Substitutions in a nanobody designed against CutA

The starting design is a nanobody (VHH) modelled against the bacterial divalent-cation tolerance protein CutA.

Target sequence: MLPAFQPTMACVTVPDLETGRRLAAVILQNRLAACVNIIPGLESHYWWEGKIDSAQELLLLIKTSATRLGELERCVKSNHPYQTPEFITFEIDSGSKEYLGWIAENVASTPLT

Starting design: EVQLVESGGGLVKPGGSLRLSCAASGFTVSTYLMAWFRQAPGKEREFVSKIYKWGSTYYADSVKGRFTISRDNAKNSLYLQMNSLRAEDTAVYYCARIDMYRGRKKIIWGQGTLVTVSS

The predicted pose of the binder on its target:
């Protein structure tokens, strides 16, 4: 029986581009994702201590697999300036076979057997 | 009961060196953004140096090349090595833990240690 590959997208918000670039580098260097998109221009509105507040941020879209999420989350938490960084995930329902295969190839730290 | 207790301040001549220590309790130093600030008489408290939990360090321009921030995880302590001290370095030095959140930060301060640079 072959192990199931589940492509997954993680979303992480960051306060500035320097943080976004540093996180992208650490994530990719550890093969915890195949790709990290850095999307500027995020305006966040949120509840803070009973009031609605706002901040300018950037969004990281991280293309990875379900089997790497535990280590990815630890990496993000260890390298993120926030005490409680946003880390949420979505299963990738479908995509081109070649692209999803490329994700699988680039997120394994060692061959699965 | 988070606590930060600074020590190592004192009187030193210009060009001299001091090492400040900050003993932390109630949390693990390596899992937080830690910093040194200072406040000279009649001035606002100003940033000196910080070390992120991943190890990157940053310094105010006025102290670059002279001061070194470090930590010792086994002793749960933060340090500031101050070399080539100048009269303008005279201040109360504060250890700080900076809790960052989206759009906000909260700072926990130590009580401070006085450094006087005088001939």
């Amino acid at each position: 029986m072959l192990p199931a590959f589940q492509p997954t997208m993680a979303c992480v918000t960051v306060p500035d581009l320097e943080t976004g670039r540093r996180l992208a580098a650490v994530i990719l260097q550890n093969r915890l994702a195949a790709c990290v998109n850095i999307i500027p221009g995020l305006e966040s509105h949120y509840w803070w201590e009973g009031k609605i507040d706002s901040a300018q941020e950037l969004l990281l879209l991280i293309k990875t697999s379900a089997t790497r999420l535990g280590e990815l989350e630890r990496c993000v938490k260890s390298n993120h300036p926030y005490q409680t960084p946003e880390f949420i995930t979505f299963e990738i329902d479908s995509g081109s076979k070649e692209y999803l295969g490329w994700i699988a190839e680039n997120v394994a730290s060692t061959p699965l057997t | 009961e988070v606590q930060l207790v600074e020590s190592g301040g004192g009187l030193v001549k210009p060009g001299g060196s001091l090492r400040l220590s900050c003993a932390a309790s109630g949390f693990t130093v390596s899992t937080y953004l830690m910093a040194w600030f200072r406040q000279a008489p009649g001035k606002e408290r100003e940033f000196v140096s910080k070390i992120y939990k991943w190890g990157s360090t940053y310094y105010a321009d006025s102290v670059k090349g002279r001061f070194t921030i470090s930590r010792d995880n086994a002793k749960n302590s933060l340090y500031l090595q101050m070399n080539s001290l100048r009269a303008e370095d005279t201040a109360v030095y504060y250890c700080a833990r900076i809790d960052m959140y989206r759009g906000r930060k909260k700072i926990i301060w130590g009580q401070g240690t006085l450094v006087t640079v005088s001939s």

The binder's CDR2 loop sits against target residues K77 to P81, where a helix ends. Its CDR3 loop runs along target P81 to Q83 and reaches strands bearing aromatic Y46 and W48 and acidic D53 and E57. Numbering is sequential along each chain and follows no antibody scheme. All structures and binding effects here are computed, not measured. The starting design is the first running best.

1. Binder Y52 grazes target P81, while binder R104 rests on target W48 and forms a salt bridge with D53. Could you tell me whether the Y52G/R104L variant loses or gains affinity?

Result: It loses a great deal of predicted affinity, and no reliable bound arrangement emerges. Glycine may loosen CDR2 and leucine cannot pair with an acid, but their effects cannot be separated.

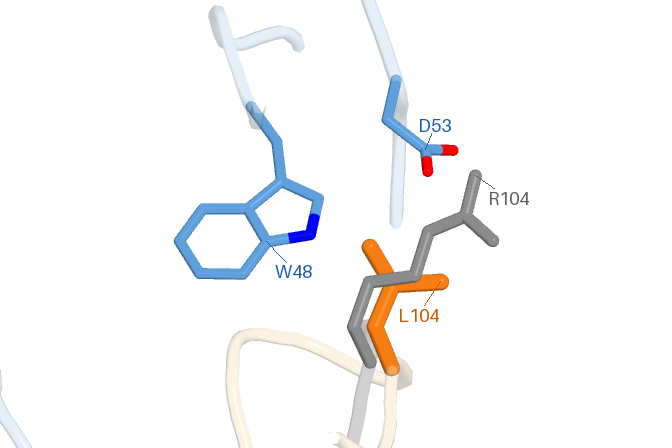
R104L beside target W48 and D53, with the old side chain gray, the new one orange and target residues blue. In every panel, a dashed line is a polar contact in that particular model; a bond that most other predictions lack is treated as absent in the text.

2. Binder M100 touches target P81 and Y82 and shares a backbone hydrogen bond with Q83. Binder R102 lies against target S44, Y46, E57 and Y82, hydrogen-bonds to T13 and Y46, and forms salt bridges with E57 and E86. Does M100E/R102K gain or lose affinity?

Result: Neither; predicted affinity is roughly conserved. Contacts with target P81, T13 and S44 are among those lost, but the Q83 backbone bond and both salt bridges survive, which may be enough.

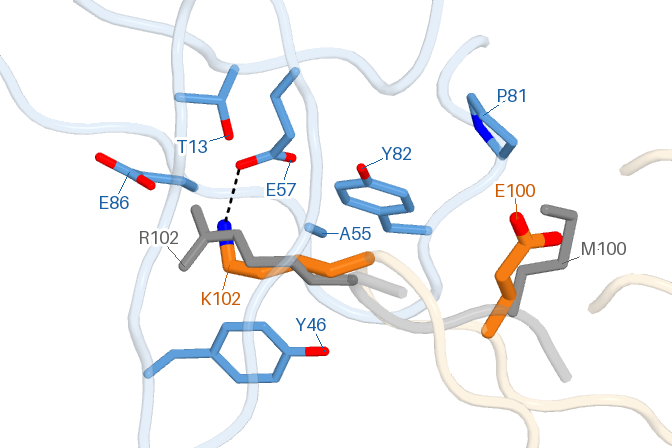
R102K and M100E with target T13, Y46, E57, P81, Y82 and E86.

3. Binder W54 nestles against target R22, N79, H80 and P81. What is the net effect of W54N?

Result: A large net loss in predicted binding, with no dependable placement on the target. Small, polar asparagine probably cannot replace the broad surface that tryptophan lays across this helix end.

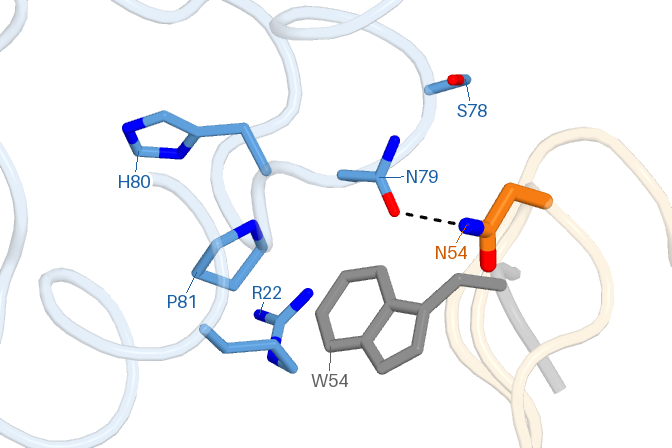
W54N with target R22, N79, H80 and P81.

4. Binder Y32, in CDR1, touches target Q83, and binder Y101 touches target W48 and Q83. May I ask whether Y32S/Y101I is good or bad news for binding?

Result: Very bad news, as predicted, and the complex is too uncertain to read. Removing two rings around target Q83 plausibly strips away packing, though either substitution could dominate.

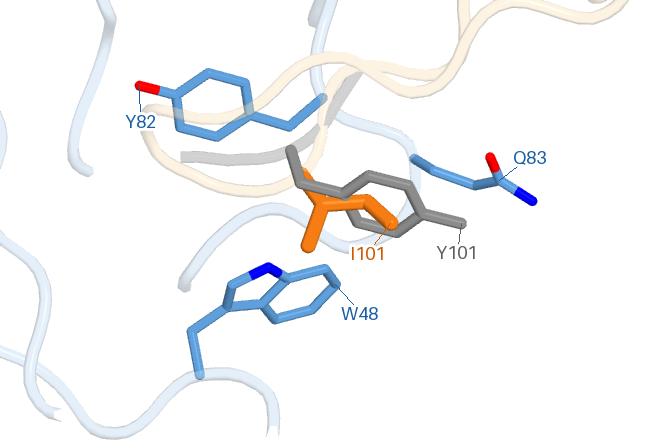
Y101I with target W48, Y82 and Q83.

5. Binder R102 pairs with target E57 and E86, and binder R104 with target D53. Any binding benefit from R102K/R104K?

Result: No predicted benefit, no harm. The lysines keep all these salt bridges, suggesting that either long, positive side chain suits this acidic surface.

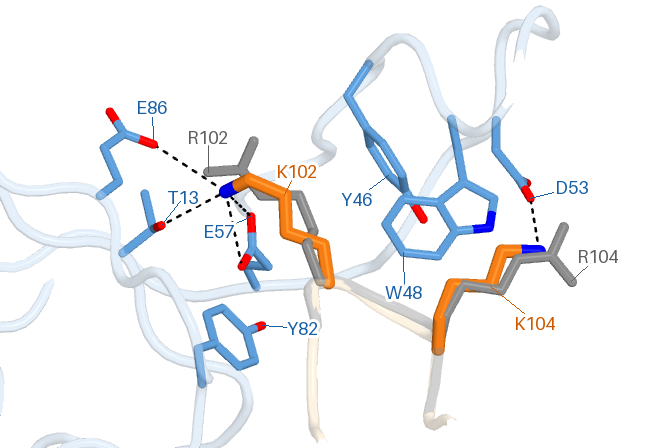
R102K and R104K with target W48, D53, E57 and E86.

6. Binder I98, in CDR3, makes no lasting target contact, while R102 reaches target T13, E57 and E86. Could you tell me whether I98L/R102P loses or gains affinity relative to the running best?

Result: It loses predicted affinity. Proline still meets target Y46, E57 and Y82, but the salt bridges and T13 bond disappear. Lost charge is a likely cause, although I98L may contribute.

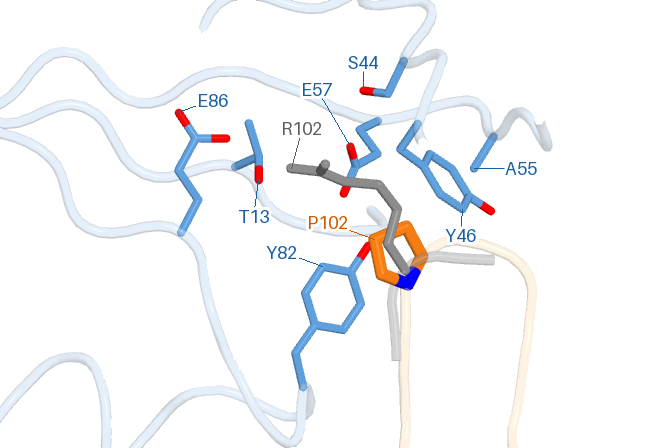
R102P with target T13, Y46, E57, Y82 and E86.

7. Binder Y52 only brushes target P81. Does the Y52H variant gain or lose affinity?

Result: Neither; modelled affinity stays about level. Histidine makes no persistent contact. Elsewhere, binder K53 gains a bond to the target Y82 backbone, while binder Y58 and M100 let go of target E18 and Y82, respectively. Tyrosine itself seems dispensable here, at least when another ring replaces it.

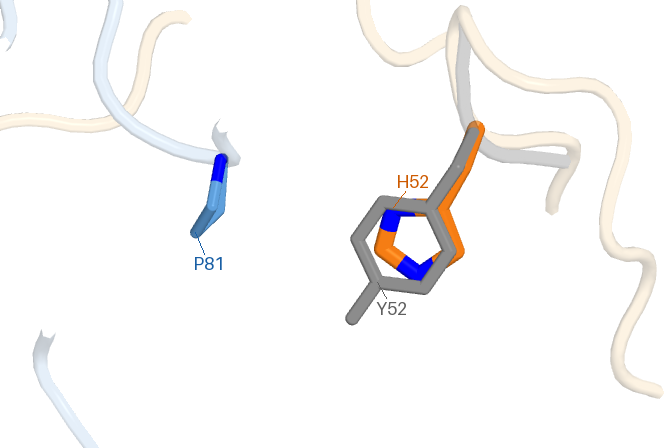
Y52H beside target P81.

8. In CDR2, binder K53 hydrogen-bonds to the backbone of target K77 and H80 and touches S78, while binder Y58 bonds to target E18. What is the net effect of K53Y/Y58K?

Result: A large net loss in computed binding, leaving no trustworthy pose. Lysine suits the exposed carbonyls at a helix end and a bulky ring may not, but K53Y is not tested alone.

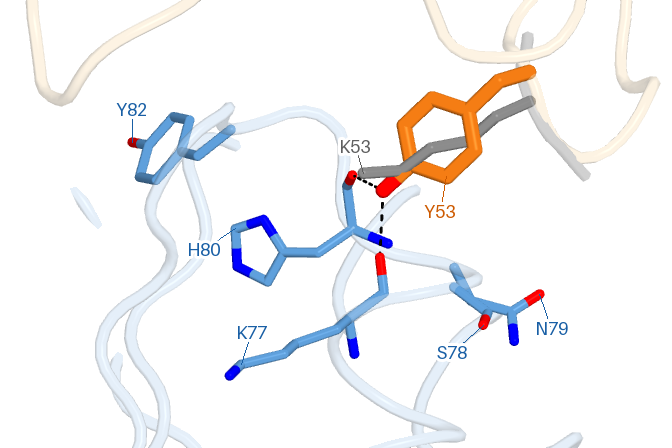
K53Y with target K77, S78, H80 and Y82.

9. Binder M100 lies along target P81 to Q83, and binder R102 engages target E57 and E86. If you don't mind, is M100T/R102W good or bad news?

Result: The prediction is very bad news, with no convincing bound structure. Tryptophan may crowd the acidic site while offering no charge, though threonine could share the blame.

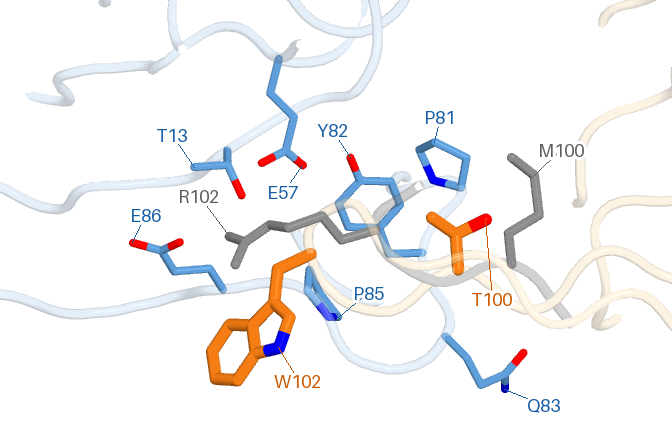
R102W and M100T with target E57, P81, Y82, Q83 and E86.

10. Binder Y58 bonds to target E18, and binder R104 contacts target W48 and D53. Any binding benefit from Y58S/R104T?

Result: No real benefit or harm is predicted. Threonine still touches target W48, while the E18 bond and D53 salt bridge vanish, so both look optional.

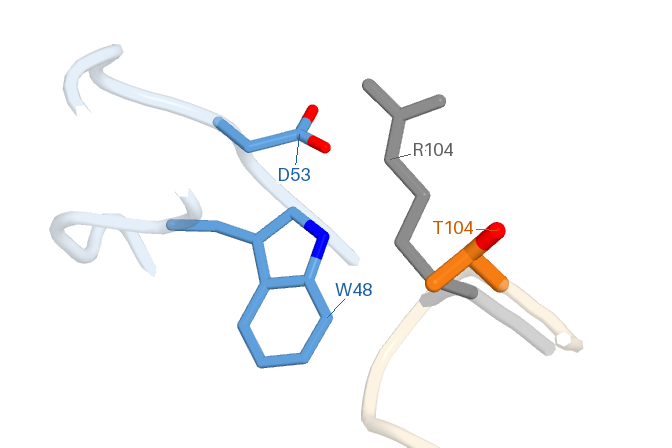
R104T with target W48 and D53.

11. Binder W54 covers target R22 and N79 to P81, and binder R102 pairs with target E57 and E86. Would you tell me whether W54S/R102N loses or gains affinity?

Result: Predicted affinity falls sharply, and the binder has no clear placement. Shrinking W54 may suffice, as W54N suggests, and losing the positive charge could add to the damage.

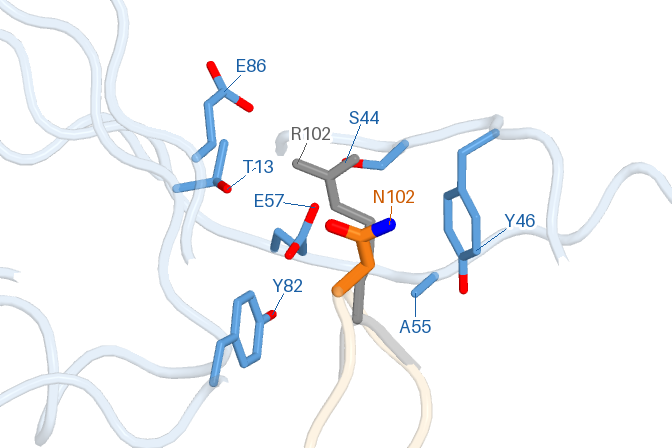
R102N with target T13, Y46, E57, Y82 and E86.

12. Binder Y58 bonds to target E18, and binder R102 to target T13, Y46 and the two glutamates. Does Y58K/R102K gain or lose affinity?

Result: Neither; expected affinity is about the same. Binder K58 has no stable partner, while K102 keeps both salt bridges but not the T13 and Y46 bonds. Tolerance of Y58K here points to K53Y as the likelier problem in variant 8.

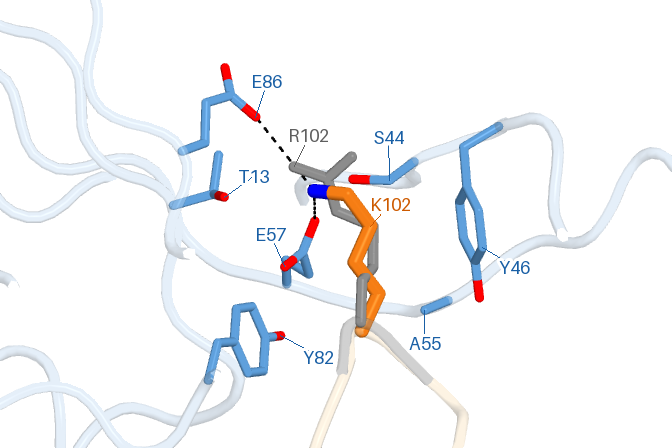
R102K with target T13, Y46, E57, Y82 and E86.

13. Binder W54 sits against target R22 and N79 to P81, and binder M100 against target P81 to Q83. What is the net effect of W54Y/M100H?

Result: A large net loss in modelled binding, with no reliable contacts to inspect. Even tyrosine may be a poor substitute for the larger tryptophan, but histidine's part is unknown.

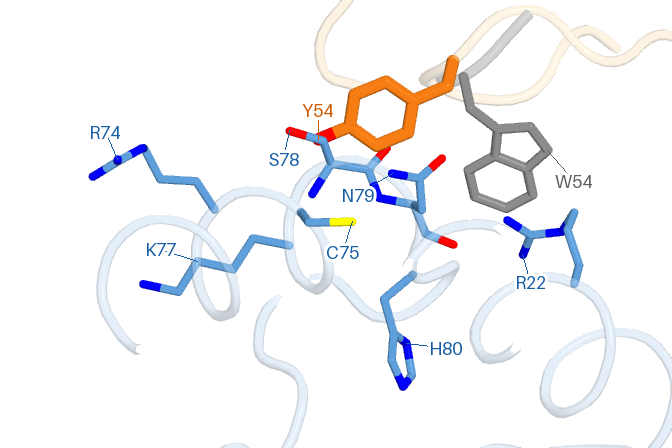
W54Y, with the variant laid onto the earlier design's pose, near target R22, K77, S78, N79 and H80.

14. Binder G103, in CDR3, only skims target Y46 and A55. May I ask whether G103N is good or bad news?

Result: Good news for predicted binding, and this variant becomes the running best. Asparagine hydrogen-bonds to the target S54 backbone and leans on A55. Binder R102 also gains contact with target A55 but gives up its T13 and Y46 bonds. The amide probably helps by gripping a strand that glycine has no side chain to reach.

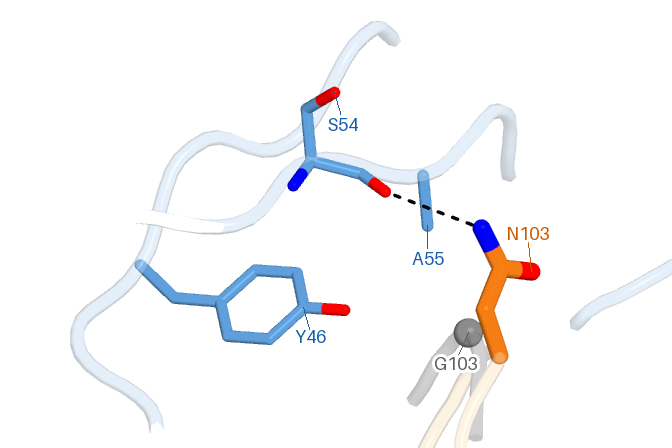
G103N with target Y46, S54 and A55.

15. With G103N carried forward, binder D99 touches target Q83, and binder Y101 touches target W48 and Q83. Any binding benefit from D99N/Y101F?

Result: No computed benefit, no harm, so neither substitution is kept. Binder N99 stays on target Q83, and binder F101 meets target Y46 and W48. The aspartate's charge and the tyrosine's hydroxyl appear unnecessary.

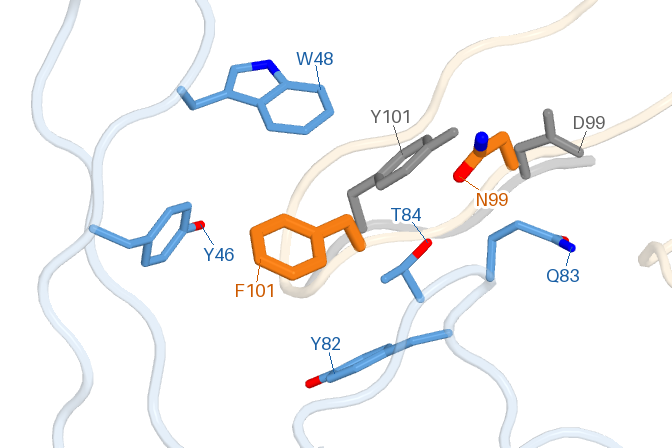
Y101F and D99N with target Y46, W48 and Q83.

16. Binder D99 rests on target Q83, while binder M100 touches target P81 and bonds to the Q83 backbone. Could you tell me whether D99G/M100I loses or gains affinity?

Result: It gains predicted affinity, and both substitutions join G103N in the running best. Glycine hardly reaches target Q83, while isoleucine lies against Y82 and keeps the backbone bond. Binder T31 gains a backbone hydrogen bond to target Q83, and binder K53 bonds to the target Y82 backbone. The loops may settle more snugly, but those bonds also appear in variant 15 without benefit, so contacts do not fully explain the gain. Neither substitution can take sole credit.

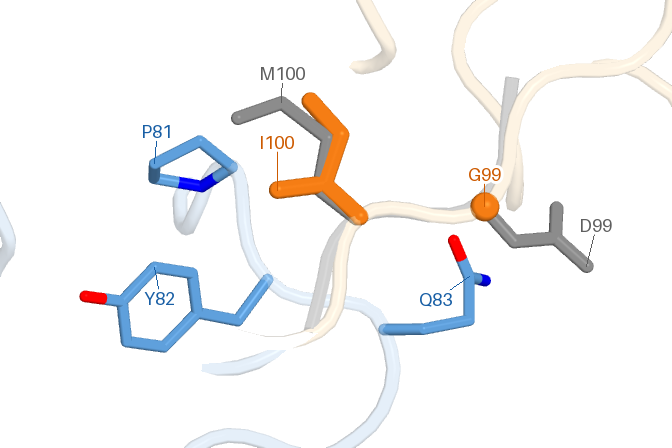
M100I and D99G with target P81, Y82 and Q83.

17. Binder R102 now lies against target Y46, E57 and Y82, with salt bridges to E57 and E86. Does R102P alone gain or lose affinity compared with the running best?

Result: It loses heavily in predicted affinity, and no credible pose remains. Proline removes the charge and constrains the backbone, and either could hurt. The contacts do not explain why the drop is steeper than in variant 6.

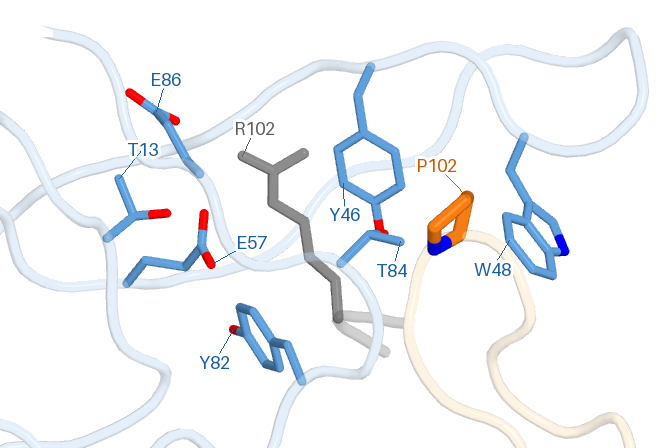
R102P, with the variant laid onto the earlier design's pose, near target Y46, E57, Y82 and E86.

18. Binder R102 touches the rings of target Y46 and Y82 as well as acidic E57 and E86. What is the net effect of R102Y?

Result: A net loss in predicted binding. Tyrosine fits against target Y46, A55, E57 and Y82 but forms no salt bridges, and binder K106 loses its own with target E49. Packing apparently cannot replace charge here.

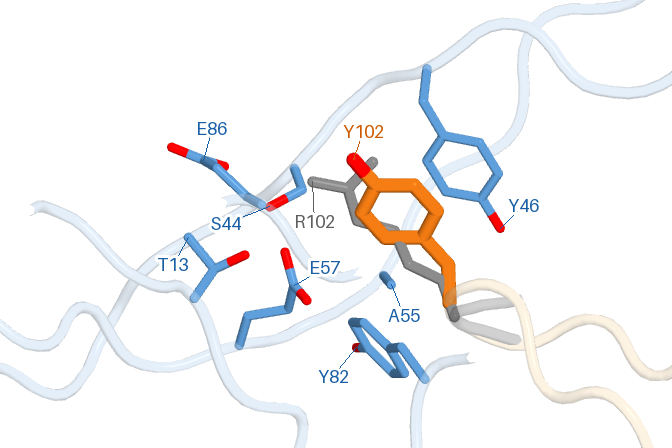
R102Y with target Y46, A55, E57, Y82 and E86.

The best design overall is variant 16, carrying D99G, M100I and G103N. It is predicted to bind better than the start, with moderate confidence in the modelled interface.

Final design: EVQLVESGGGLVKPGGSLRLSCAASGFTVSTYLMAWFRQAPGKEREFVSKIYKWGSTYYADSVKGRFTISRDNAKNSLYLQMNSLRAEDTAVYYCARIGIYRNRKKIIWGQGTLVTVSS

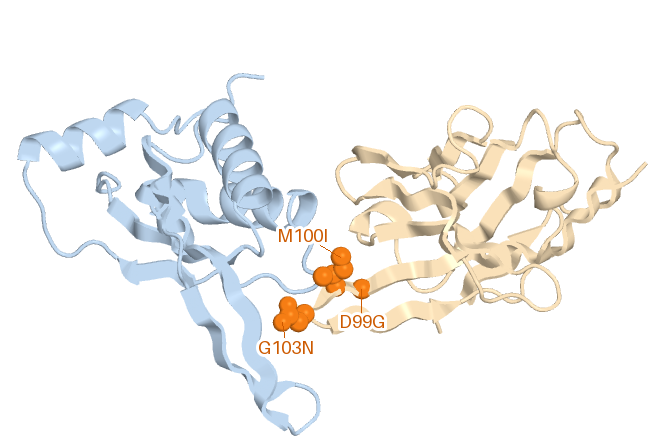
The whole final complex, with the target pale blue, the binder pale orange and side chains that differ from the start shown as orange spheres.

Against this face of CutA, the predictions favor tryptophan at binder position 54, covering target R22 and N79 to P81, and probably lysine at binder 53 for the nearby backbone carbonyls. They favor arginine or lysine at binder 102, facing target E57 and E86, and asparagine at binder 103 to reach the target S54 backbone. Glycine at binder 99 and isoleucine at 100 are favored as a pair, preserving the backbone bond to target Q83. A ring appears to matter at binder 32, 101 or both, whereas binder 52, 58 and 104 accept some change.

The predictions argue against shrinking binder W54 or putting an uncharged residue at 102. On less direct evidence from paired substitutions, they also disfavor K53Y, Y52G with R104L, and W54Y with M100H.